# Reading an antibody interface on a YslB family protein

An aspartate on a helix of the target, a YslB family protein from Bacillaceae, offers its negative charge to a lysine of the starting antibody Fv. The site extends across helices, strands and loops. All structures and binding effects here come from computer prediction, not laboratory tests.

Target: MDKKEQTIYQSEEQVPLFGYHLIRNVLLHELLGKEHDHILYWTGKTIARSYPMSTITGIIDFFQKAGWGELEVKKQGKDEISFLLYPSVSKKQFNVSYQLEAGFLAEQIEKQTGCITETATTEKREYIQFSVKTDIKDTVQEGGILNY

Starting Fv: VH: QVQLQQSDAELVKPGASVKISCKASGYTSILLEIHWVKQKPEQGLEWIGYILFLKDATKYNEKFKGKATLTADKSSSTAYMQLNSLTSEDSAVYFCKMQEPFYWGQGTTLTVSS VL: DIVMTQSQKFMSTSLGNRVSVTCKASQNIISQLAWFQQKPGQSPKTLIYSASKRASGVPDRFTGSGSGTDFTLTINNVQSEDLAEYFCQQYYTFPLTFGGGTKLEIK

Structure prediction before any mutation:
Amino acid sequence: MDKKEQTIYQSEEQVPLFGYHLIRNVLLHELLGKEHDHILYWTGKTIARSYPMSTITGIIDFFQKAGWGELEVKKQGKDEISFLLYPSVSKKQFNVSYQLEAGFLAEQIEKQTGCITETATTEKREYIQFSVKTDIKDTVQEGGILNY
Amino acid sequence: QVQLQQSDAELVKPGASVKISCKASGYTSILLEIHWVKQKPEQGLEWIGYILFLKDATKYNEKFKGKATLTADKSSSTAYMQLNSLTSEDSAVYFCKMQEPFYWGQGTTLTVSS
Amino acid sequence: DIVMTQSQKFMSTSLGNRVSVTCKASQNIISQLAWFQQKPGQSPKTLIYSASKRASGVPDRFTGSGSGTDFTLTINNVQSEDLAEYFCQQYYTFPLTFGGGTKLEIK
């Protein structure tokens, strides 16, 4: 994370929730059209590269700081880690898509493991489940655990 | 109940090598990583490096490259640290720890005696 | 390398008092800081992570605060079992680095 990103990340300034909703759920949806989910997923990976997190705790903190919600680890396994996301806004899901978060998680775990990683989403009534799966046989070209 | 169990204290002669183990139990993750920390008597803590059990990926503090070698046995959930060319400066308590969840092993005392 | 500085090596207090242990990073580490407690002859125990989040089983009289470069561990209502050395550790970037420690004595 460079100095510009550090400054913004650490800001305590707040914006109205409605303003966030307009950009996240209305503007992006209208601009990106049919490719909304695919572009968000890919863009989530780009965000992760600008805000690398070397630990799961760092990822959880990022979710809270970004207003994405309360993220927790549900289950960890041999080639998978499952997260639950409780949205920060009301008791219902606000966002039209969670592919931004999914792509962010995929890239962060891929950087931490050095293995090709993808995230599947499952939307439930009270939370979103992210299933982050690694392909242990498909290695990222730059190798294993990388410097952040 | 996550536990990190380290091997027993070692008394060794200068120039020898030693291999310290750290067995993780009660935890399974693609992100299982074991960090190693050196503490000399009346001195602070120094981070040596870590090993991620997935693909045996390692990261070392530059200060300890060539001194320490980190390995892991995935089937037994055991990390190992080998220290080479021991001198009296290597006499310390060595801890393994997890960064997430935040757990520490009980420590392994290494005494290098001439 | 990020240097973590605990300017007070020793502190002394009485039961029931409030004490603050400080830690300064040589550069911005956001909130990626942990506090550890080490009692004589024991391994460290994690008190605080993410600068302000208490680890499981840690009494609420322990609180962490700060972000960026200046961090504080506050112990309210100090108890006799709080006799220990306290370390901060950054995990923002490698190598991971620790503060030099602050020994708390209780009179």

Numbering is sequential along each chain. Antibody residues are marked heavy or light, and unmarked residues belong to the target. Each design is compared with the incumbent, the best so far.

## 1. Light I30L and Y91H

True or false: light I30L with Y91H strengthens predicted binding.

Result: False; it is essentially unchanged, and the incumbent stays. In CDR-L1, light Leu30 packs against helical Tyr9 and Gln10 just as isoleucine does, suggesting that either hydrophobic shape fits. In CDR-L3, light Tyr91 only grazes Ser54, Thr55 and Thr57, and histidine is similarly peripheral.

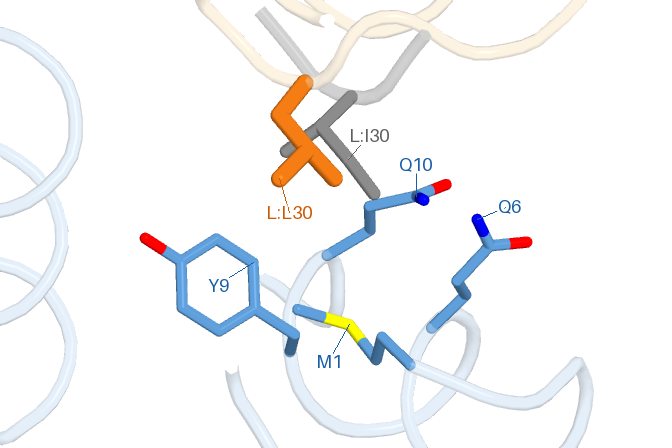
Light I30L near Tyr9 and Gln10, with the old side chain gray, the new one orange and target residues blue. The close-ups each come from a single predicted structure, whose polar contacts are dashed; some don't hold up in repeat predictions, and the text doesn't count them.

## 2. Heavy Y27T and L31T

State whether heavy Y27T with L31T is favourable or unfavourable for predicted binding.

Result: Unfavourable, with no reliable placement on the target. In the incumbent's CDR-H1, heavy Tyr27 hydrogen-bonds to and rests against Gln76, while heavy Leu31 meets Ile56 and Ile81. Threonine may lack the reach for the first job or the hydrophobic bulk for the second.

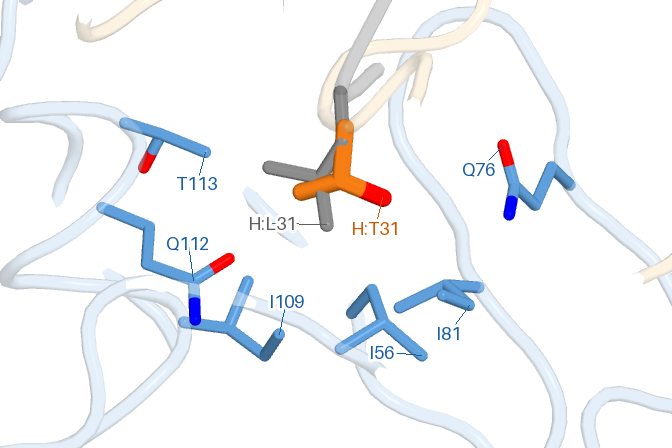
Heavy L31T near Ile56 and Ile81.

## 3. Heavy T28P and I30V

Is predicted binding preserved with heavy T28P and I30V?

Result: No, it is reduced, and the binding arrangement is uncertain. Heavy Thr28 merely brushes Gln76 and Gly77, but heavy Ile30 makes a backbone-to-backbone hydrogen bond with Gly77 and packs against Lys78, Asp79, Ile81 and Thr134. Proline could distort CDR-H1, or the smaller valine could loosen its packing.

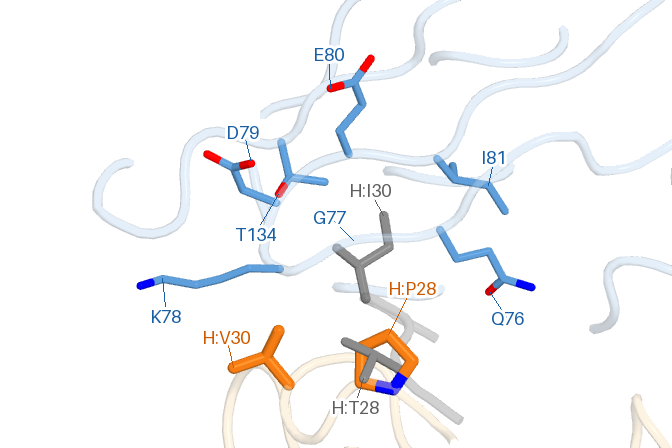
Heavy I30V and T28P, overlaid on the incumbent's pose, near Gly77, Lys78 and Ile81.

## 4. Heavy E33L and light Y91H

True or false: heavy E33L with light Y91H strengthens predicted binding.

Result: False; it weakens, and no dependable pose emerges. Heavy Glu33, in CDR-H1, has no consistent target contact, and histidine at light 91 was tolerated in design 1. The contacts do not explain this loss.

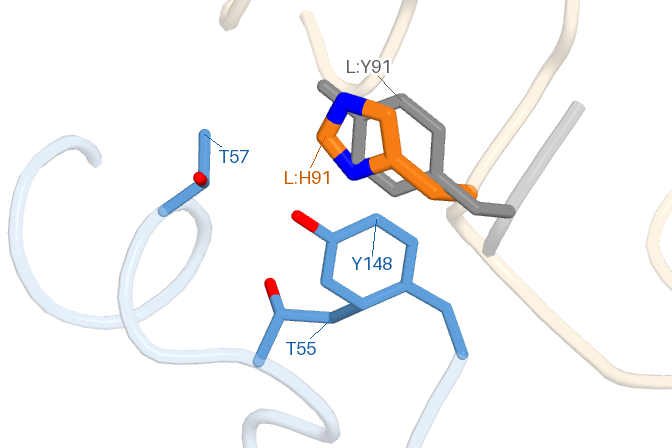
Light Y91H near Thr55 and Thr57.

## 5. Heavy L52F and light I30S

State whether heavy L52F with light I30S is favourable or unfavourable for predicted binding.

Result: Unfavourable, and the Fv's position is unresolved. Heavy Leu52, in CDR-H2, skims Gln112 and Thr113, where a phenyl ring might crowd the loop. Alternatively, serine may be too small to replace light Ile30 against Tyr9 and Gln10.

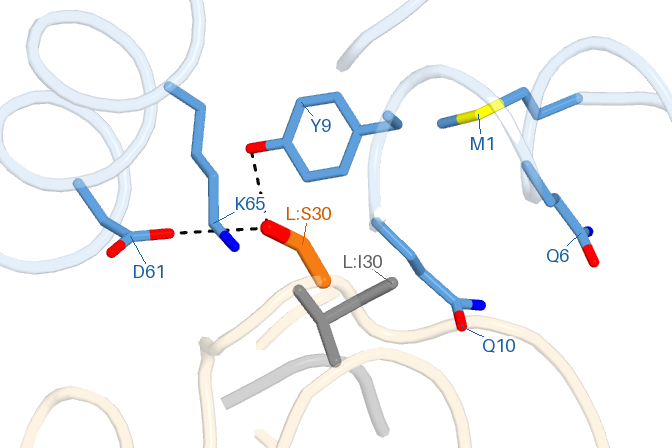
Light I30S near Tyr9 and Gln10.

## 6. Heavy S29R and light I30N

Is predicted binding preserved with heavy S29R and light I30N?

Result: No, it falls, without a trustworthy pose. Heavy Ser29 fits against Gln76 and hydrogen-bonds to it, a close contact that long arginine may not reproduce. Light 30 again turns polar in a losing design, hinting that Tyr9 prefers a hydrophobic neighbour, though neither design isolates that substitution.

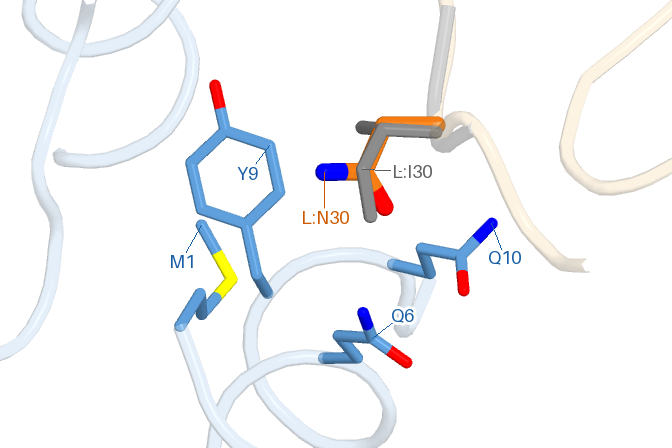
Light I30N, overlaid on the incumbent's pose, near Tyr9 and Gln10.

## 7. Heavy T28N and light Y91N

True or false: heavy T28N with light Y91N strengthens predicted binding.

Result: False; it weakens, and the placement is doubtful. Both original residues touch the target only faintly, so lost contacts explain little. Asparagine might alter either loop's shape.

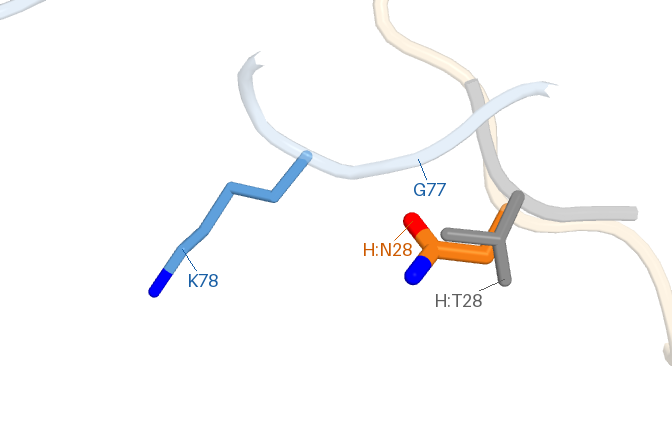
Heavy T28N near Gly77 and Lys78.

## 8. Heavy S29T and light S50R

State whether heavy S29T with light S50R is favourable or unfavourable for predicted binding.

Result: Unfavourable, with no settled arrangement. Light Ser50, in CDR-L2, hydrogen-bonds to Asp61, the aspartate already paired with light Lys53. Arginine has a complementary charge but may be too large here. Threonine keeps the hydroxyl at heavy 29, though its extra methyl could crowd Gln76.

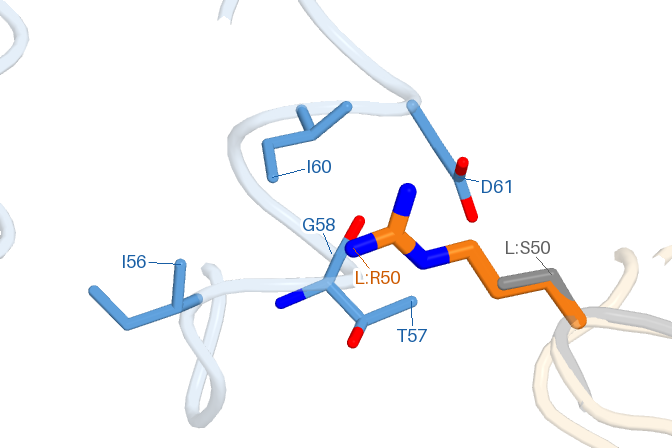
Light S50R, overlaid on the incumbent's pose, near Thr57 and Asp61.

## 9. Heavy L52N and E100D

Is predicted binding preserved with heavy L52N and E100D?

Result: No, it is reduced, and the pose is unreliable. Heavy Glu100, in CDR-H3, hydrogen-bonds to the backbone of helical Ile56 and Thr57 and to the Thr57 side chain. Aspartate keeps the charge but, being a carbon shorter, may not reach. Heavy Leu52 has little contact to lose, although its substitution cannot be judged separately.

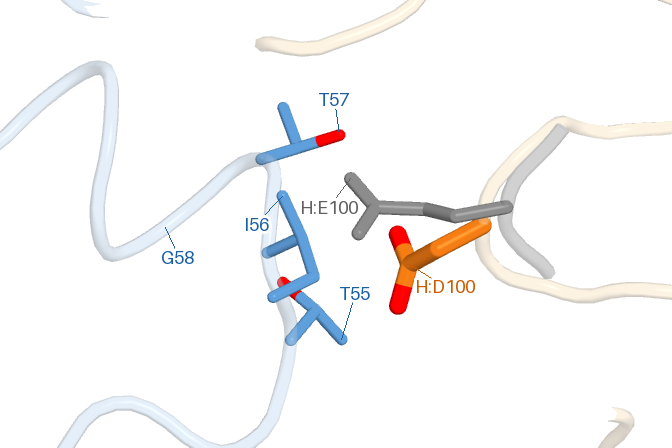
Heavy E100D, overlaid on the incumbent's pose, near Ile56 and Thr57.

## 10. Heavy D56G and light P95L

True or false: heavy D56G with light P95L strengthens predicted binding.

Result: True, it improves, and this design becomes the incumbent. Neither position holds a steady target contact before or after, but heavy Ile30 gains packing against Thr113. The effect is presumably indirect: adding glycine to CDR-H2 or removing proline from CDR-L3 may let a loop settle differently.

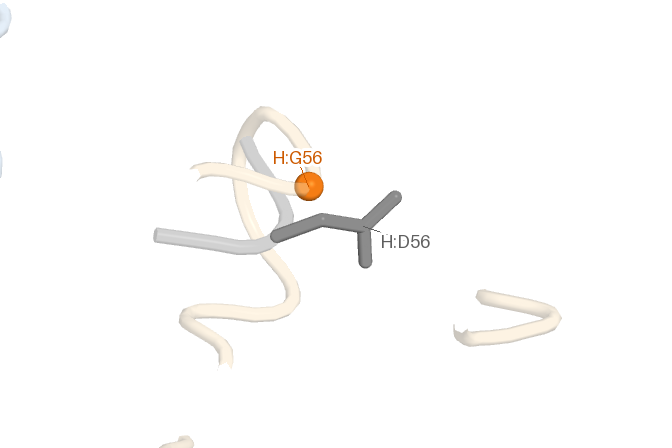
Heavy D56G, with no target residue near enough to draw.

## 11. Heavy L52N and light F94R

State whether heavy L52N with light F94R is favourable or unfavourable for predicted binding.

Result: Favourable, and both substitutions carry forward. In CDR-L3, light Phe94 lies against Leu146 and Tyr148. Arginine instead packs against Ser54 and Gln112, hydrogen-bonds to the backbone of Lys111 and Gln112, and pairs its own backbone with that of Tyr148. Its long, donor-rich side chain plausibly suits exposed carbonyls near a helix end. Heavy Asn52, like leucine, only skims Gln112 and Thr113, but its share of the gain is unknown.

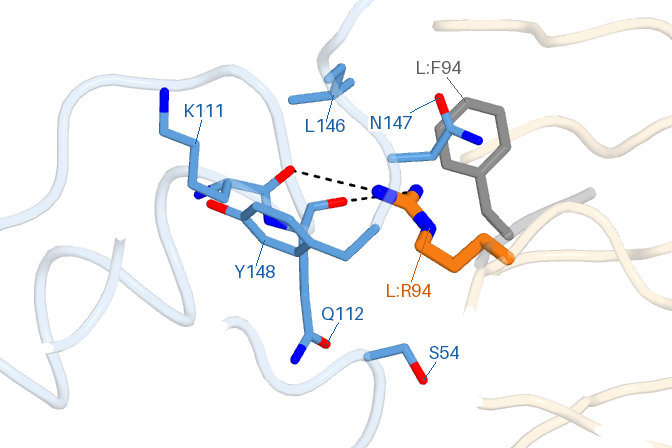
Light F94R near Ser54, Lys111, Gln112 and Tyr148.

## 12. Heavy E33L and light Y91H

Is predicted binding preserved when heavy E33L and light Y91H join the current incumbent?

Result: Preserved and improved, giving a new incumbent. Heavy 33 still has no regular target contact. Light His91 keeps the hydrogen bond that the tyrosine's backbone now makes to Ser54, but gives up packing on Thr55. Elsewhere, new hydrogen bonds join heavy Asn52 to the Thr113 backbone and heavy Gln99 to the Ser54 backbone, and light Ser50 regains Asp61.

This same pair lost in design 4, so its effect apparently depends on the substitutions adopted since.

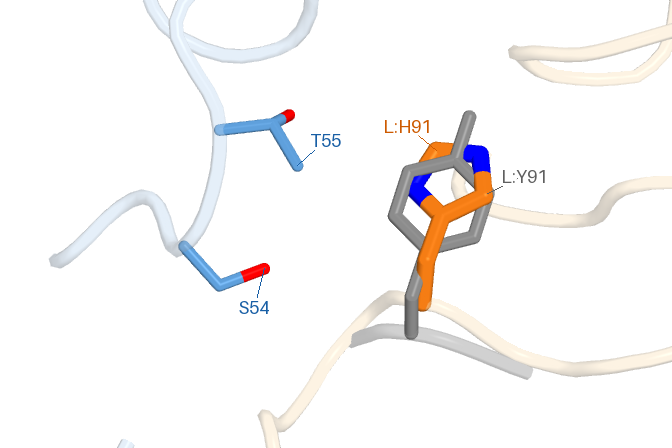
Light Y91H near Ser54 and Thr55.

## 13. Heavy I30V and E100F

True or false: heavy I30V with E100F strengthens predicted binding.

Result: False; it becomes far weaker. Heavy Val30 retains the Gly77 bond and most packing, losing Lys78. Heavy Phe100 rests against Ile56 and Thr57 but cannot make glutamate's hydrogen bonds, probably the larger cost. Heavy Asn52, heavy Gln99 and light Asn28 also lose hydrogen bonds, and new ones from light Gln32 and light His91 to Thr57 do not compensate.

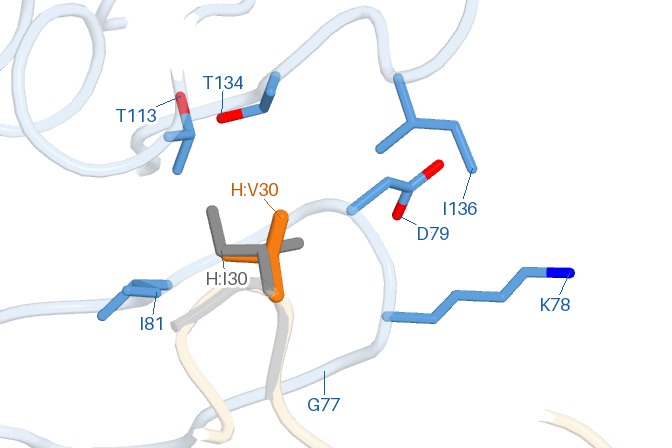
Heavy I30V near Gly77, Lys78, Asp79 and Ile81.

## 14. Heavy T28S and light S50N

State whether heavy T28S with light S50N is favourable or unfavourable for predicted binding.

Result: Unfavourable. Heavy Thr28 now packs against Gly77, whereas serine, lacking the methyl, only brushes it. Light Asn50 loses serine's hydrogen bond to Asp61, and the light Lys53 salt bridge disappears too, suggesting that a larger residue disturbs this cluster. Heavy Lys55 gains contact with Thr139, but the incumbent stays.

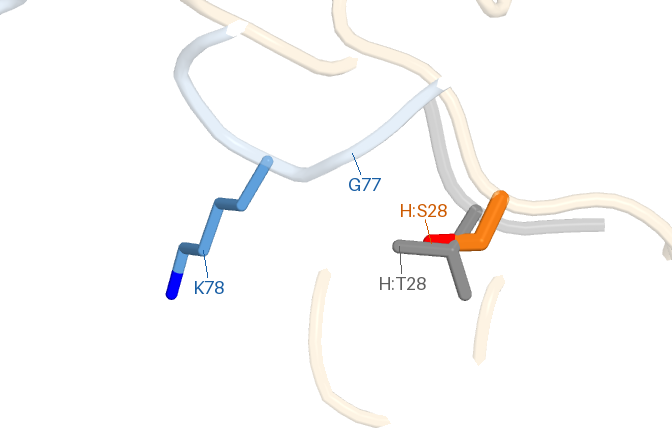
Heavy T28S near Gly77 and Lys78.

## What the target wants

Design 12 is the overall best, carrying heavy E33L, L52N and D56G with light Y91H, F94R and P95L. Its predicted binding is far better than the start's, and its interface is modelled with confidence.

Final Fv: VH: QVQLQQSDAELVKPGASVKISCKASGYTSILLLIHWVKQKPEQGLEWIGYINFLKGATKYNEKFKGKATLTADKSSSTAYMQLNSLTSEDSAVYFCKMQEPFYWGQGTTLTVSS VL: DIVMTQSQKFMSTSLGNRVSVTCKASQNIISQLAWFQQKPGQSPKTLIYSASKRASGVPDRFTGSGSGTDFTLTINNVQSEDLAEYFCQQHYTRLLTFGGGTKLEIK

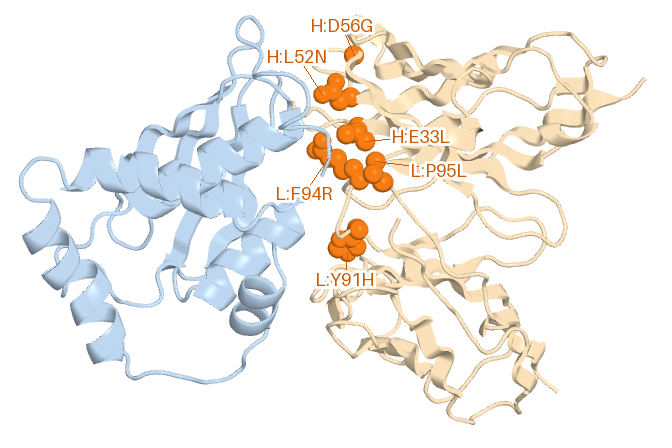
The final complex, with the target pale blue, the Fv pale orange and side chains changed from the start as orange spheres.

Because substitutions come in pairs, individual preferences remain inferences. The predictions favour hydrophobic side chains at heavy 30 and 31 around Ile81, heavy 54 against Cys115 and Ile136, and light 30 against Tyr9.

They also favour polar groups of suitable length: heavy Glu100 at Ile56 and Thr57, heavy Tyr27 and Ser29 at Gln76, and light Ser50 and Lys53 at Asp61. Exposed target backbone takes hydrogen bonds from heavy Asn52, heavy Gln99 and light Arg94, the last retaining its bond to Gln112.

The predictions argue against shortening heavy Glu100 or removing its carboxylate, enlarging heavy Ser29 or light Ser50, replacing heavy Thr28, trimming the hydrophobic residues of CDR-H1, or making light 30 polar.